User: The target is cytochrome c from Cellvibrionales, possibly one domain of it, and the binder is a 93-residue minibinder.
Target sequence: MKKLTLTSALSGLIWLSLPSMAHIEQSEPFQSLRQSYFALLGMTFAPMGDMVKGKIEWDNGRFNSWANDLQNVAQVGVERGFAPGSEQGTTRAKPEIWSNMADFQSKLEDFRSAAAKLAEISAQGDSVASREQFIATGGTCKACHDEYKSKDYLY
Starting binder: PFFFFDFDFDDDDDYLELIIAFIIEAIEEGKMTEETLKSLKRFMSIMSKKQAAKLIVQFSKRMKKEKDDDKKKKAKEVIKFLLEVLEEKDDDD

Predicted complex (target, then binder):
């Protein structure tokens, strides 16, 4: 991992002269938490989707291993990444999250519940039930994304 | 930078492919039960009428290539069910 070389040091020297640079640094840990959480979800959820679609040969044990990883990531308290004032800066998170926190949290719990059920069902080795619950879990992701995720990434 | 898979639940083709694979597996395992059909109806309830119609077309195209007569018969029964669900959907969806 060599991305933290000279460029990071130079950026650090510049921030002392710009109020906007200091403001950006205040929001960065929250944005990083959110991005890392959803990246980890994607890295576990995507190979399961490939297996359901037949791009990867079906294997009950491997599917269950990924479902367990997804469940573990889902339980991380990503709400800490949505603290008041963290809506600023580059993000795909719509500002409506911060004004509708109870609904957003409800959708996170729906996802967590679906992911837990996916891990439980996939341990039983029933490929039909596993596909069924995987699609249901994806539905909880879509429900949240339809309301709270913008189409454009700004980095 | 992080290495990660780009997964987008808003991609209609991905979502429809997942559902088609589920239907085919349920037919192959002899598990197209009443409970399985209820799940399929729930999956259709969160998509637009246009998306639901596309699902039926894509599933029909996939099953035209099926050579097993029993699987083709079961697929026609599923298509009839999907068409009934489609007719019940609100056009505002």
């Amino acid at each position: 991992m060599k991305k933290l070389t000279l460029t990071s040091a130079l950026s650090g020297l510049i921030w002392l002269s710009l109020p906007s640079m200091a403001h950006i640094e205040q929001s960065e840990p929250f944005q990083s938490l959110r991005q890392s959480y959803f990246a980890l979800l994607g890295m576990t959820f995507a190979p399961m989707g490939d297996m359901v679609k037949g791009k990867i040969e079906w294997d009950n044990g491997r599917f269950n291993s990924w479902a367990n990883d997804l469940q573990n990531v889902a339980q991380v308290g990503v709400e800490r990444g949505f603290a008041p004032g963290s809506e600023q800066g580059t993000t795909r998170a719509k500002p409506e999250i911060w004004s509708n926190m109870a609904d957003f949290q409800s959708k996170l719990e729906d996802f967590r519940s679906a992911a837990a059920k996916l891990a439980e069902i996939s341990a039983q080795g029933d490929s039909v039930a596993s596909r069924e619950q995987f699609i249901a879990t994806g539905g909880t992701c879509k429900a949240c994304h339809d309301e709270y995720k913008s189409k454009d990434y700004l980095y | 930078p992080f290495f990660f898979f780009d997964f987008d639940f808003d991609d209609d083709d991905d979502y429809l492919e997942l559902i088609i694979a589920f239907i085919i597996e349920a037919i192959e395992e002899g598990k197209m039960t009443e409970e399985t059909l209820k799940s399929l109806k729930r999956f259709m309830s969160i998509m637009s009428k246009k998306q639901a119609a596309k699902l039926i077309v894509q599933f029909s195209k996939r099953m035209k290539k099926e050579k097993d007569d029993d699987k083709k018969k079961k697929a026609k029964e599923v298509i009839k069910f999907l068409l009934e669900v489609l007719e019940e959907k609100d056009d505002d969806d």
The structures and the changes in binding discussed here all come from computation, and none has been measured in a lab.

User: Tell me if swapping Phe9Pro in the binder's N-terminal loop, together with Met32Ile in the loop after helix 1, compromises binding.

Reply: It doesn't; the mutant is predicted to bind better, so both swaps are carried forward. Phe9 packs against the target's Phe45, Gly138 and Lys142, while Pro9 keeps only Phe45. The pose shifts, though: binder Phe2 now reaches Met43, Phe5 reaches Ile56, and the backbone of Asp6 hydrogen-bonds to Asp50. Residue 32 has no steady contact before or after. The new loop contacts probably outweigh those lost at position 9, but the two swaps aren't separated.

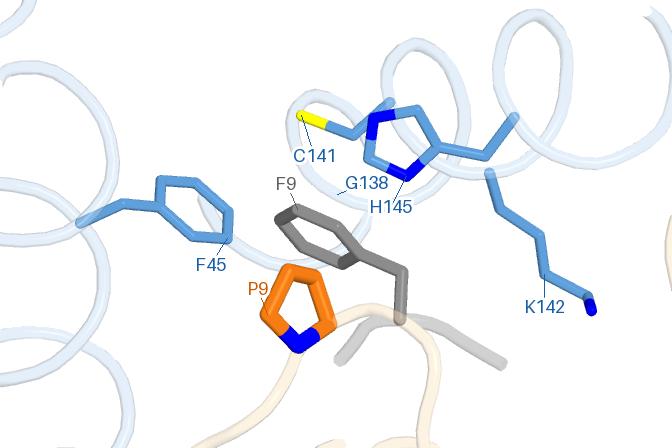
Phe9Pro, with the old side chain in gray, the new one in orange and the target's Phe45, Gly138, Cys141, Lys142 and His145 in blue. Only one of the repeated predictions is pictured each time, with dashes for its possible hydrogen bonds; the text counts only contacts that most of the models share.

User: Would you expect Phe2Arg and Asp10Ser in that loop, plus Ala21Pro in helix 1, to loosen the working design's hold on the target?

Reply: No, the predicted hold is about unchanged, and the working design stays as it was. Phe2 gives up Ala39 and Met43, and Arg2 finds no steady partner. Asp10 has a hydrogen bond to His145 and a salt bridge with Lys149; Ser10 is left packing on Lys142 and His145. Pro21 still packs on Val52 and adds Lys53. Backbone hydrogen bonds from Asp6 and Phe7 to Asp50 also disappear. The contacts alone don't explain why so many losses cost so little.

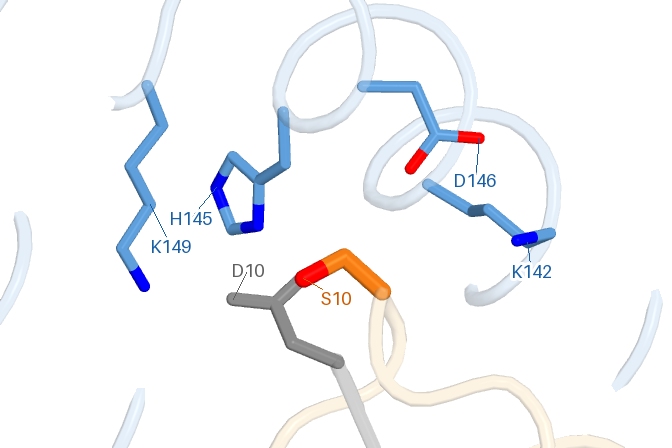
Asp10Ser beside the target's Lys142, His145, Asp146 and Lys149.

User: Would ordering Asp14Ser and Leu18Ile, both in helix 1, give me a better binder than I have now?

Reply: No, an equivalent one by prediction, so neither swap is kept. Asp14 forms a salt bridge with the target's Lys53, which the uncharged Ser14 hardly contacts. Ile18 keeps Leu18's packing on Val52, Lys53, Phe134 and Ile135, losing only Gly49. The side chain of Tyr15 gains a hydrogen bond to the backbone of Ile135, which may help offset the lost charge pair.

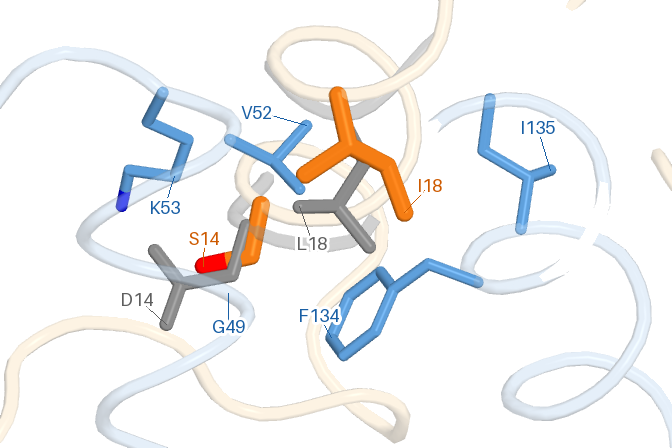
Leu18Ile and Asp14Ser with the target's Gly49, Val52, Lys53, Phe134 and Ile135.

User: Imagine a mutant that differs from the working design only by Phe2Tyr and Pro9Asn, both in the N-terminal loop. How would its affinity compare?

Reply: Lower predicted affinity, so the working design stands. Tyr2 still packs on Ala39 but loses Met43, and Asn9 loses Pro9's packing on Phe45. The pose moves as well, taking Phe5 off Pro47 and Ile56 and breaking the backbone hydrogen bond from Asp6 to Asp50. Polar Asn is probably a poor match for aromatic Phe45, though the swap at position 2 came with it.

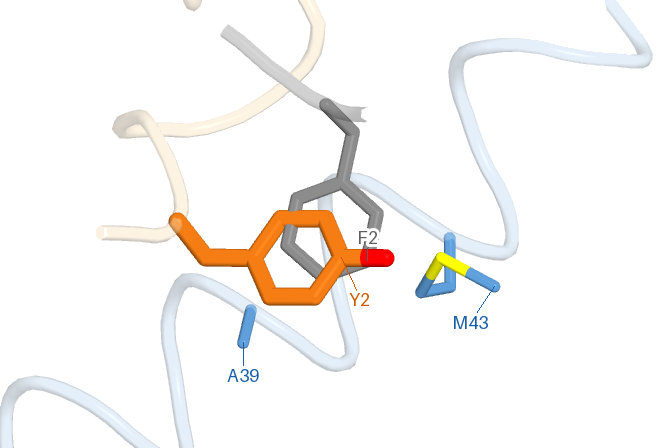
Phe2Tyr near the target's Ala39 and Met43, with the old binder laid onto the new pose.

User: Tell me if Phe5Met in the loop and Glu29Met near the end of helix 1 compromise binding.

Reply: Yes, binding is predicted to be compromised, and the swaps are dropped. Phe5 packs on the target's Ala46, Pro47 and Ile56; Met5 keeps the first two and loses Ile56. Position 29 packs on Val128 either way. The loss at Ile56 is the visible difference, which suggests that the broad aromatic ring suits this greasy patch better than a flexible chain.

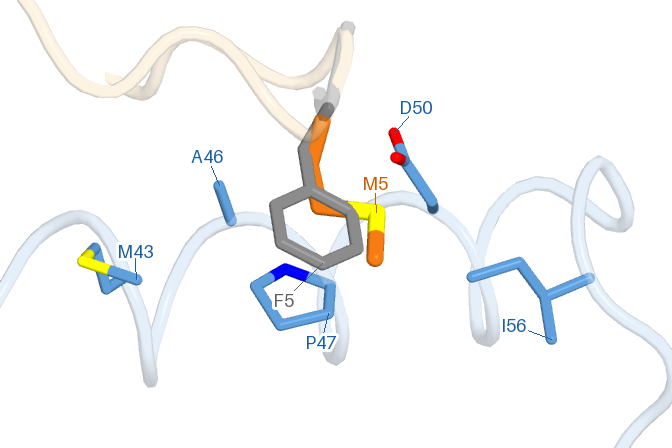
Phe5Met with the target's Met43, Ala46, Pro47, Asp50 and Ile56.

User: Would you expect Phe5Val, with Ala26Ile in helix 1, to loosen the hold?

Reply: Yes, it loosens greatly in the prediction, and the working design is kept. Val5 touches only Ala46, losing Pro47 and Ile56. Residue 26 just grazes Val128 whether it is Ala or Ile, but neighboring Phe22 loses its packing on Val128. Valine is probably too small to span the patch Phe5 covers, though Ala26Ile may share the blame.

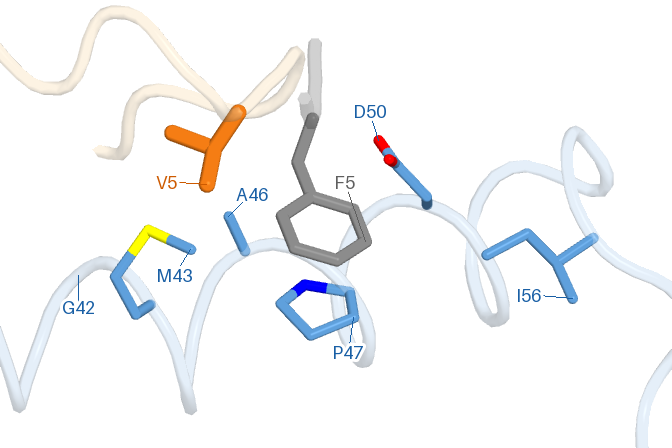
Phe5Val with the target's Gly42, Met43, Ala46, Pro47, Asp50 and Ile56.

User: Would ordering Asp14Asn and Glu25Val in helix 1, plus Gln58Lys in helix 3, give me a better binder?

Reply: No, a much worse binder by prediction; none of the three is kept. Glu25 pairs its charge with the target's Arg131, hydrogen-bonds to Ser127 and packs on Val128. Val25 only packs on Arg131. Asn14 swaps a salt bridge with Lys53 for a hydrogen bond, and residue 58 has no steady contact in either form. Since Asp14Ser came without a predicted loss earlier, Glu25Val is the likelier culprit, but this mutant doesn't isolate it.

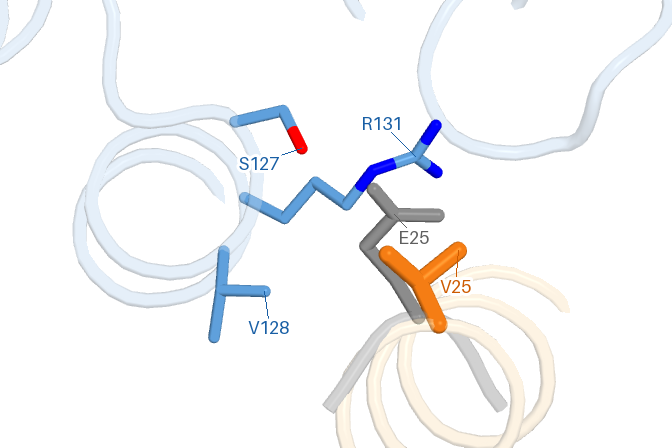
Glu25Val with the target's Ser127, Val128 and Arg131.

User: Imagine a mutant that differs from the working design only by Asp12Ser at the start of helix 1 and Phe43Trp in helix 2. How would its affinity compare?

Reply: Comparable predicted affinity, so the working design doesn't change. Asp12 loses its salt bridge with the target's Lys142, and Ser12 puts nothing steady in its place. Trp43 stays on Glu132 and Ile135 but leaves Ala136. Both residues at position 43 are large and aromatic, which may be why the swap is tolerated. Ala26 also gains packing on Val128.

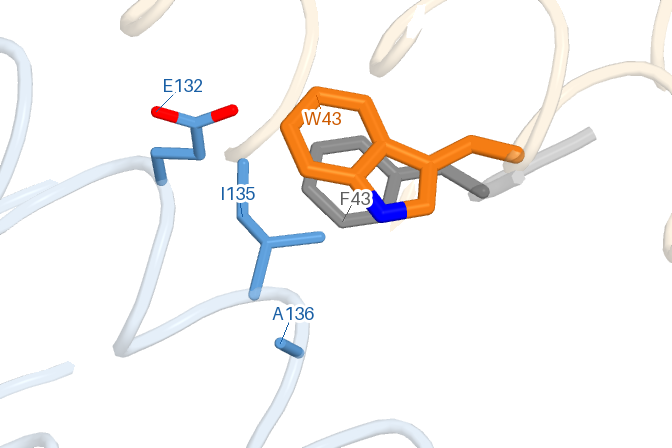
Phe43Trp with the target's Glu132, Ile135 and Ala136.

User: Tell me if Phe5Pro in the loop and Ser39Lys in helix 2 compromise binding.

Reply: Yes, binding is predicted to be weaker, and both are left out. Pro5 packs on Met43, Ala46 and Pro47 but misses Ile56, and Phe2 lets go of Met43. Ser39 hydrogen-bonds to the target's Glu132; Lys39 only packs there, with no salt bridge in the model despite the opposite charges. Either change could contribute.

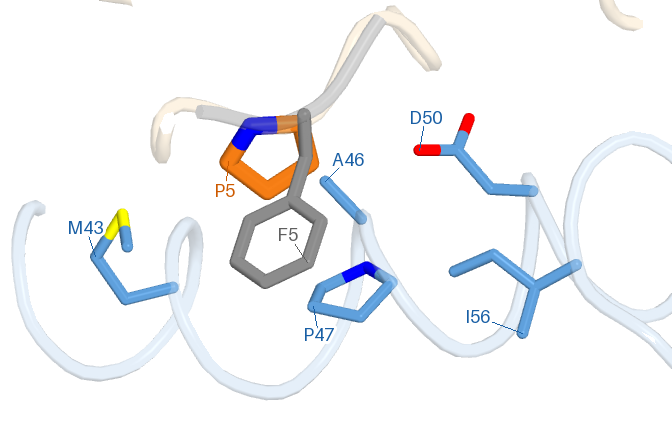
Phe5Pro with the target's Met43, Ala46, Pro47, Asp50 and Ile56.

User: Would you expect Phe2Asn in the loop and Phe22Leu in helix 1 to loosen the hold?

Reply: No, the predicted hold is about the same, and the working design stays. Asn2 has no steady contact where Phe2 packs on Ala39 and Met43. Leu22 keeps all four of Phe22's partners: Val128, Arg131, Glu132 and Ile135. Leucine is also greasy, so it probably fills much the same role. Nearby, Thr36 picks up a hydrogen bond to Glu132 as Ser39 loses its own.

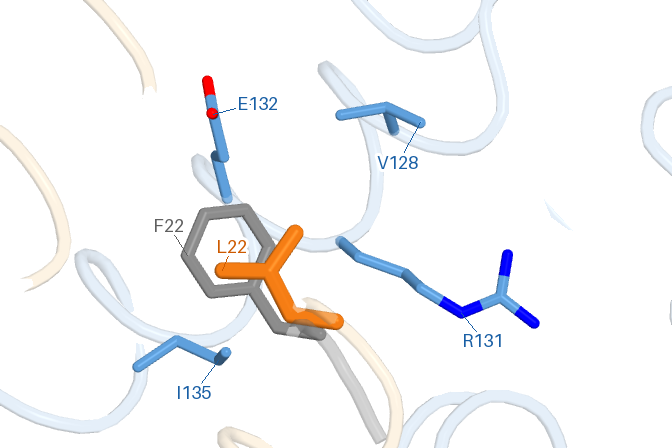
Phe22Leu with the target's Val128, Arg131, Glu132 and Ile135.

User: Would ordering Phe7Tyr in the loop and Lys31Leu just after helix 1 give me a better binder?

Reply: No, a far worse binder by prediction, so both are rejected. Tyr7 keeps its packing on Phe45, Ala46, Gly49 and Phe134 and its backbone hydrogen bond to Asp50, losing only Lys53. Leu31 still packs on Val128 but can't make Lys31's salt bridge with the target's Asp126. That lost charge pair is the clearest change, though the added hydroxyl on Tyr7 may also sit badly among greasy neighbors.

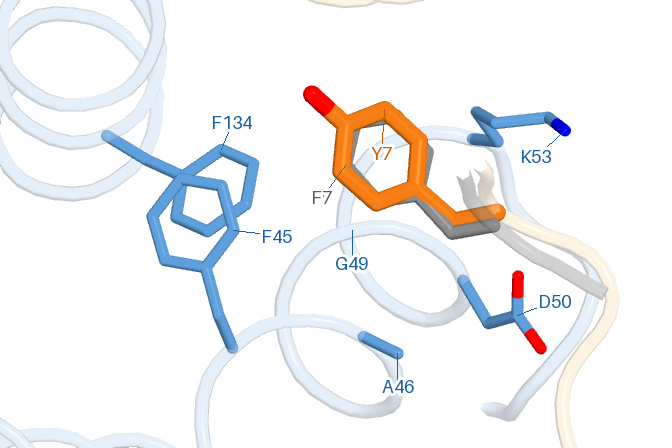
Phe7Tyr with the target's Phe45, Ala46, Gly49, Asp50, Lys53 and Phe134.

User: Imagine a mutant that differs from the working design only by Phe5Val, Phe22Met and Lys31Arg. How would its affinity compare?

Reply: Much lower predicted affinity, so the working design is unchanged. Arg31 preserves both the salt bridge with Asp126 and the packing on Val128, so position 31 looks an unlikely cause. Val5 again keeps only Ala46, and Met22 loses Val128. Phe2 and Glu25 each drop a packing contact too. Lost greasy contact at positions 5 and 22 is the probable reason, with the shares unknown.

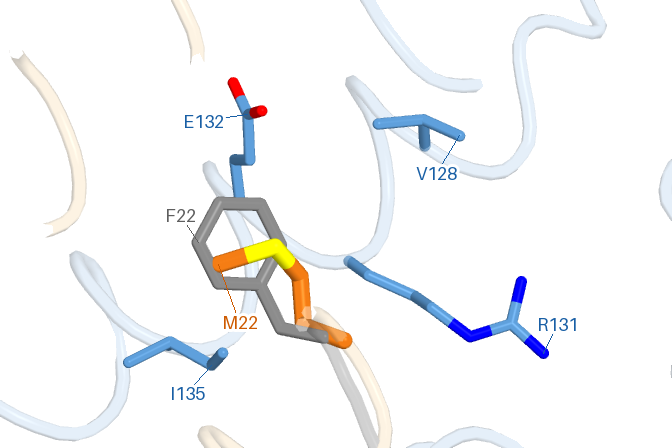
Phe22Met with the target's Val128, Arg131, Glu132 and Ile135.

User: Tell me if Asp6Gly in the loop, Leu18Ala in helix 1 and Lys89Met near the C-terminus compromise binding.

Reply: They don't; binding is predicted to strengthen, and all three join the working design. It's a surprising gain. Asp6 gives up a salt bridge with the target's Lys55, while Gly6 makes backbone hydrogen bonds to Asp50 and Lys53. Ala18 keeps only Ile135 of Leu18's five partners, and Phe5 leaves Ala46, Pro47 and Ile56. In return, Pro9 packs on Cys141 and Tyr15 hydrogen-bonds to the backbone of Gly138. Residue 89 has no steady contact either way. The contact changes don't clearly account for the gain.

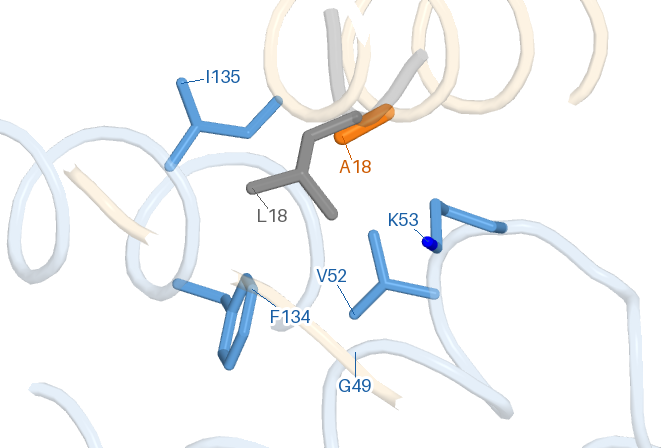
Leu18Ala with the target's Gly49, Val52, Lys53, Phe134 and Ile135.

User: Would you expect Gly6Pro, with Phe22Leu, to loosen the hold of this updated design?

Reply: Yes, it loosens greatly in the prediction, and neither swap is kept. Pro6 loses both backbone hydrogen bonds, to Asp50 and Lys53, and Tyr15 loses its contacts with Gly138 and Gly139. Leu22 again keeps all of Phe22's partners. Since Phe22Leu came without a predicted loss before, suspicion falls on Gly6Pro: proline's ring restricts the backbone just where the backbone does the bonding. The earlier background was different, so that remains an inference.

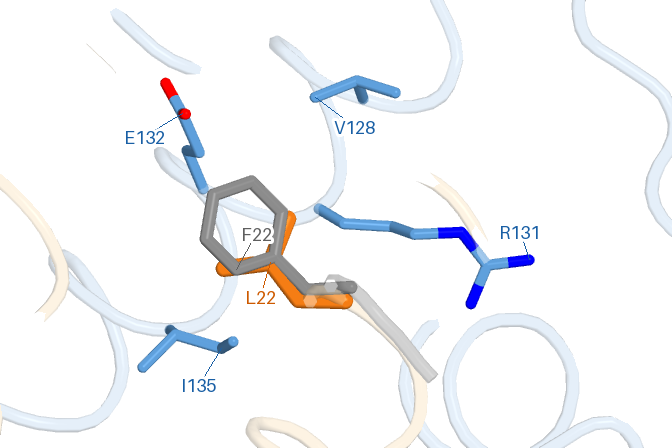
Phe22Leu with the target's Val128, Arg131, Glu132 and Ile135.

User: Would ordering Glu29Gln at the end of helix 1 and Thr36Arg in helix 2 give me a better binder?

Reply: Yes, a better binder by prediction, and both swaps are carried forward. Thr36 barely meets the target's Glu132; Arg36 forms a salt bridge with it and packs on Val128. Gln29 keeps Glu29's packing on Val128 and adds a hydrogen bond to Ser127, while Glu25 loses its own bond there. The new pairing of opposite charges at Glu132 is a likely contributor, though the swaps came together.

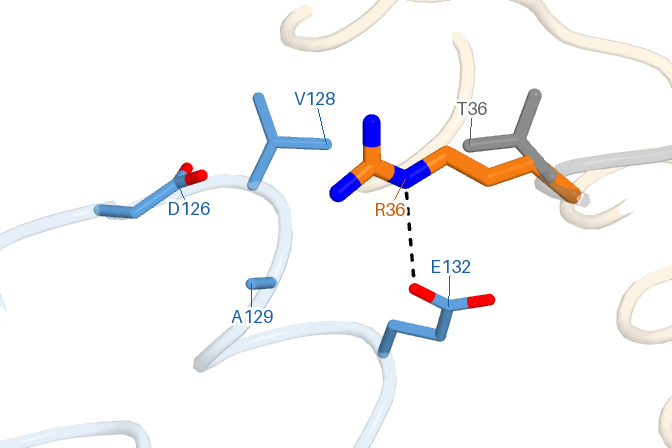
Thr36Arg with the target's Asp126, Val128, Ala129 and Glu132.

User: So which design ends up best?

Reply: This last one, predicted to bind far better than the start. It carries Asp6Gly, Phe9Pro, Leu18Ala, Glu29Gln, Met32Ile, Thr36Arg and Lys89Met.
Final binder: PFFFFGFDPDDDDDYLEAIIAFIIEAIEQGKITEERLKSLKRFMSIMSKKQAAKLIVQFSKRMKKEKDDDKKKKAKEVIKFLLEVLEEMDDDD

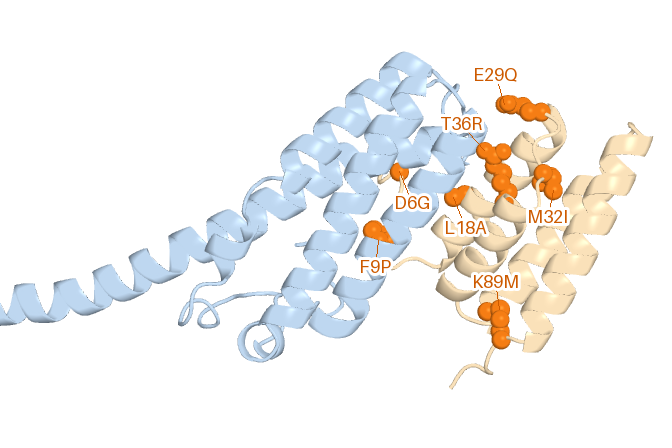
The whole final complex, with the target in pale blue, the binder in pale orange and the side chains that differ from the start as orange spheres.

User: What does this target want from a binder?

Reply: The predictions favor a greasy core flanked by matched charges. Binder Phe22 and Phe43 cover the target's Glu132 and Ile135, and large greasy side chains suit both positions: Trp43 appears tolerated, Leu22 had mixed company and mixed results, and Met22 appeared only in a much weaker mutant. Around them, keep a positive charge at 31 for Asp126, Arg36 for Glu132, and Glu25 near Arg131. Asp14 pairs with Lys53 but seems more replaceable.

In the N-terminal loop, Gly6 and Pro9 are favored, and proline at 6 is best avoided. Phe7 packs on Phe45 and Phe134, so keep it, though Tyr7 was never tested alone. Every replacement of Phe5 came with a predicted loss, yet the best design no longer relies on its packing, so treat that lesson cautiously. Position 2 tolerates polar residues in some combinations. At 18, small Ala is compatible with the best design, so filling every gap isn't essential.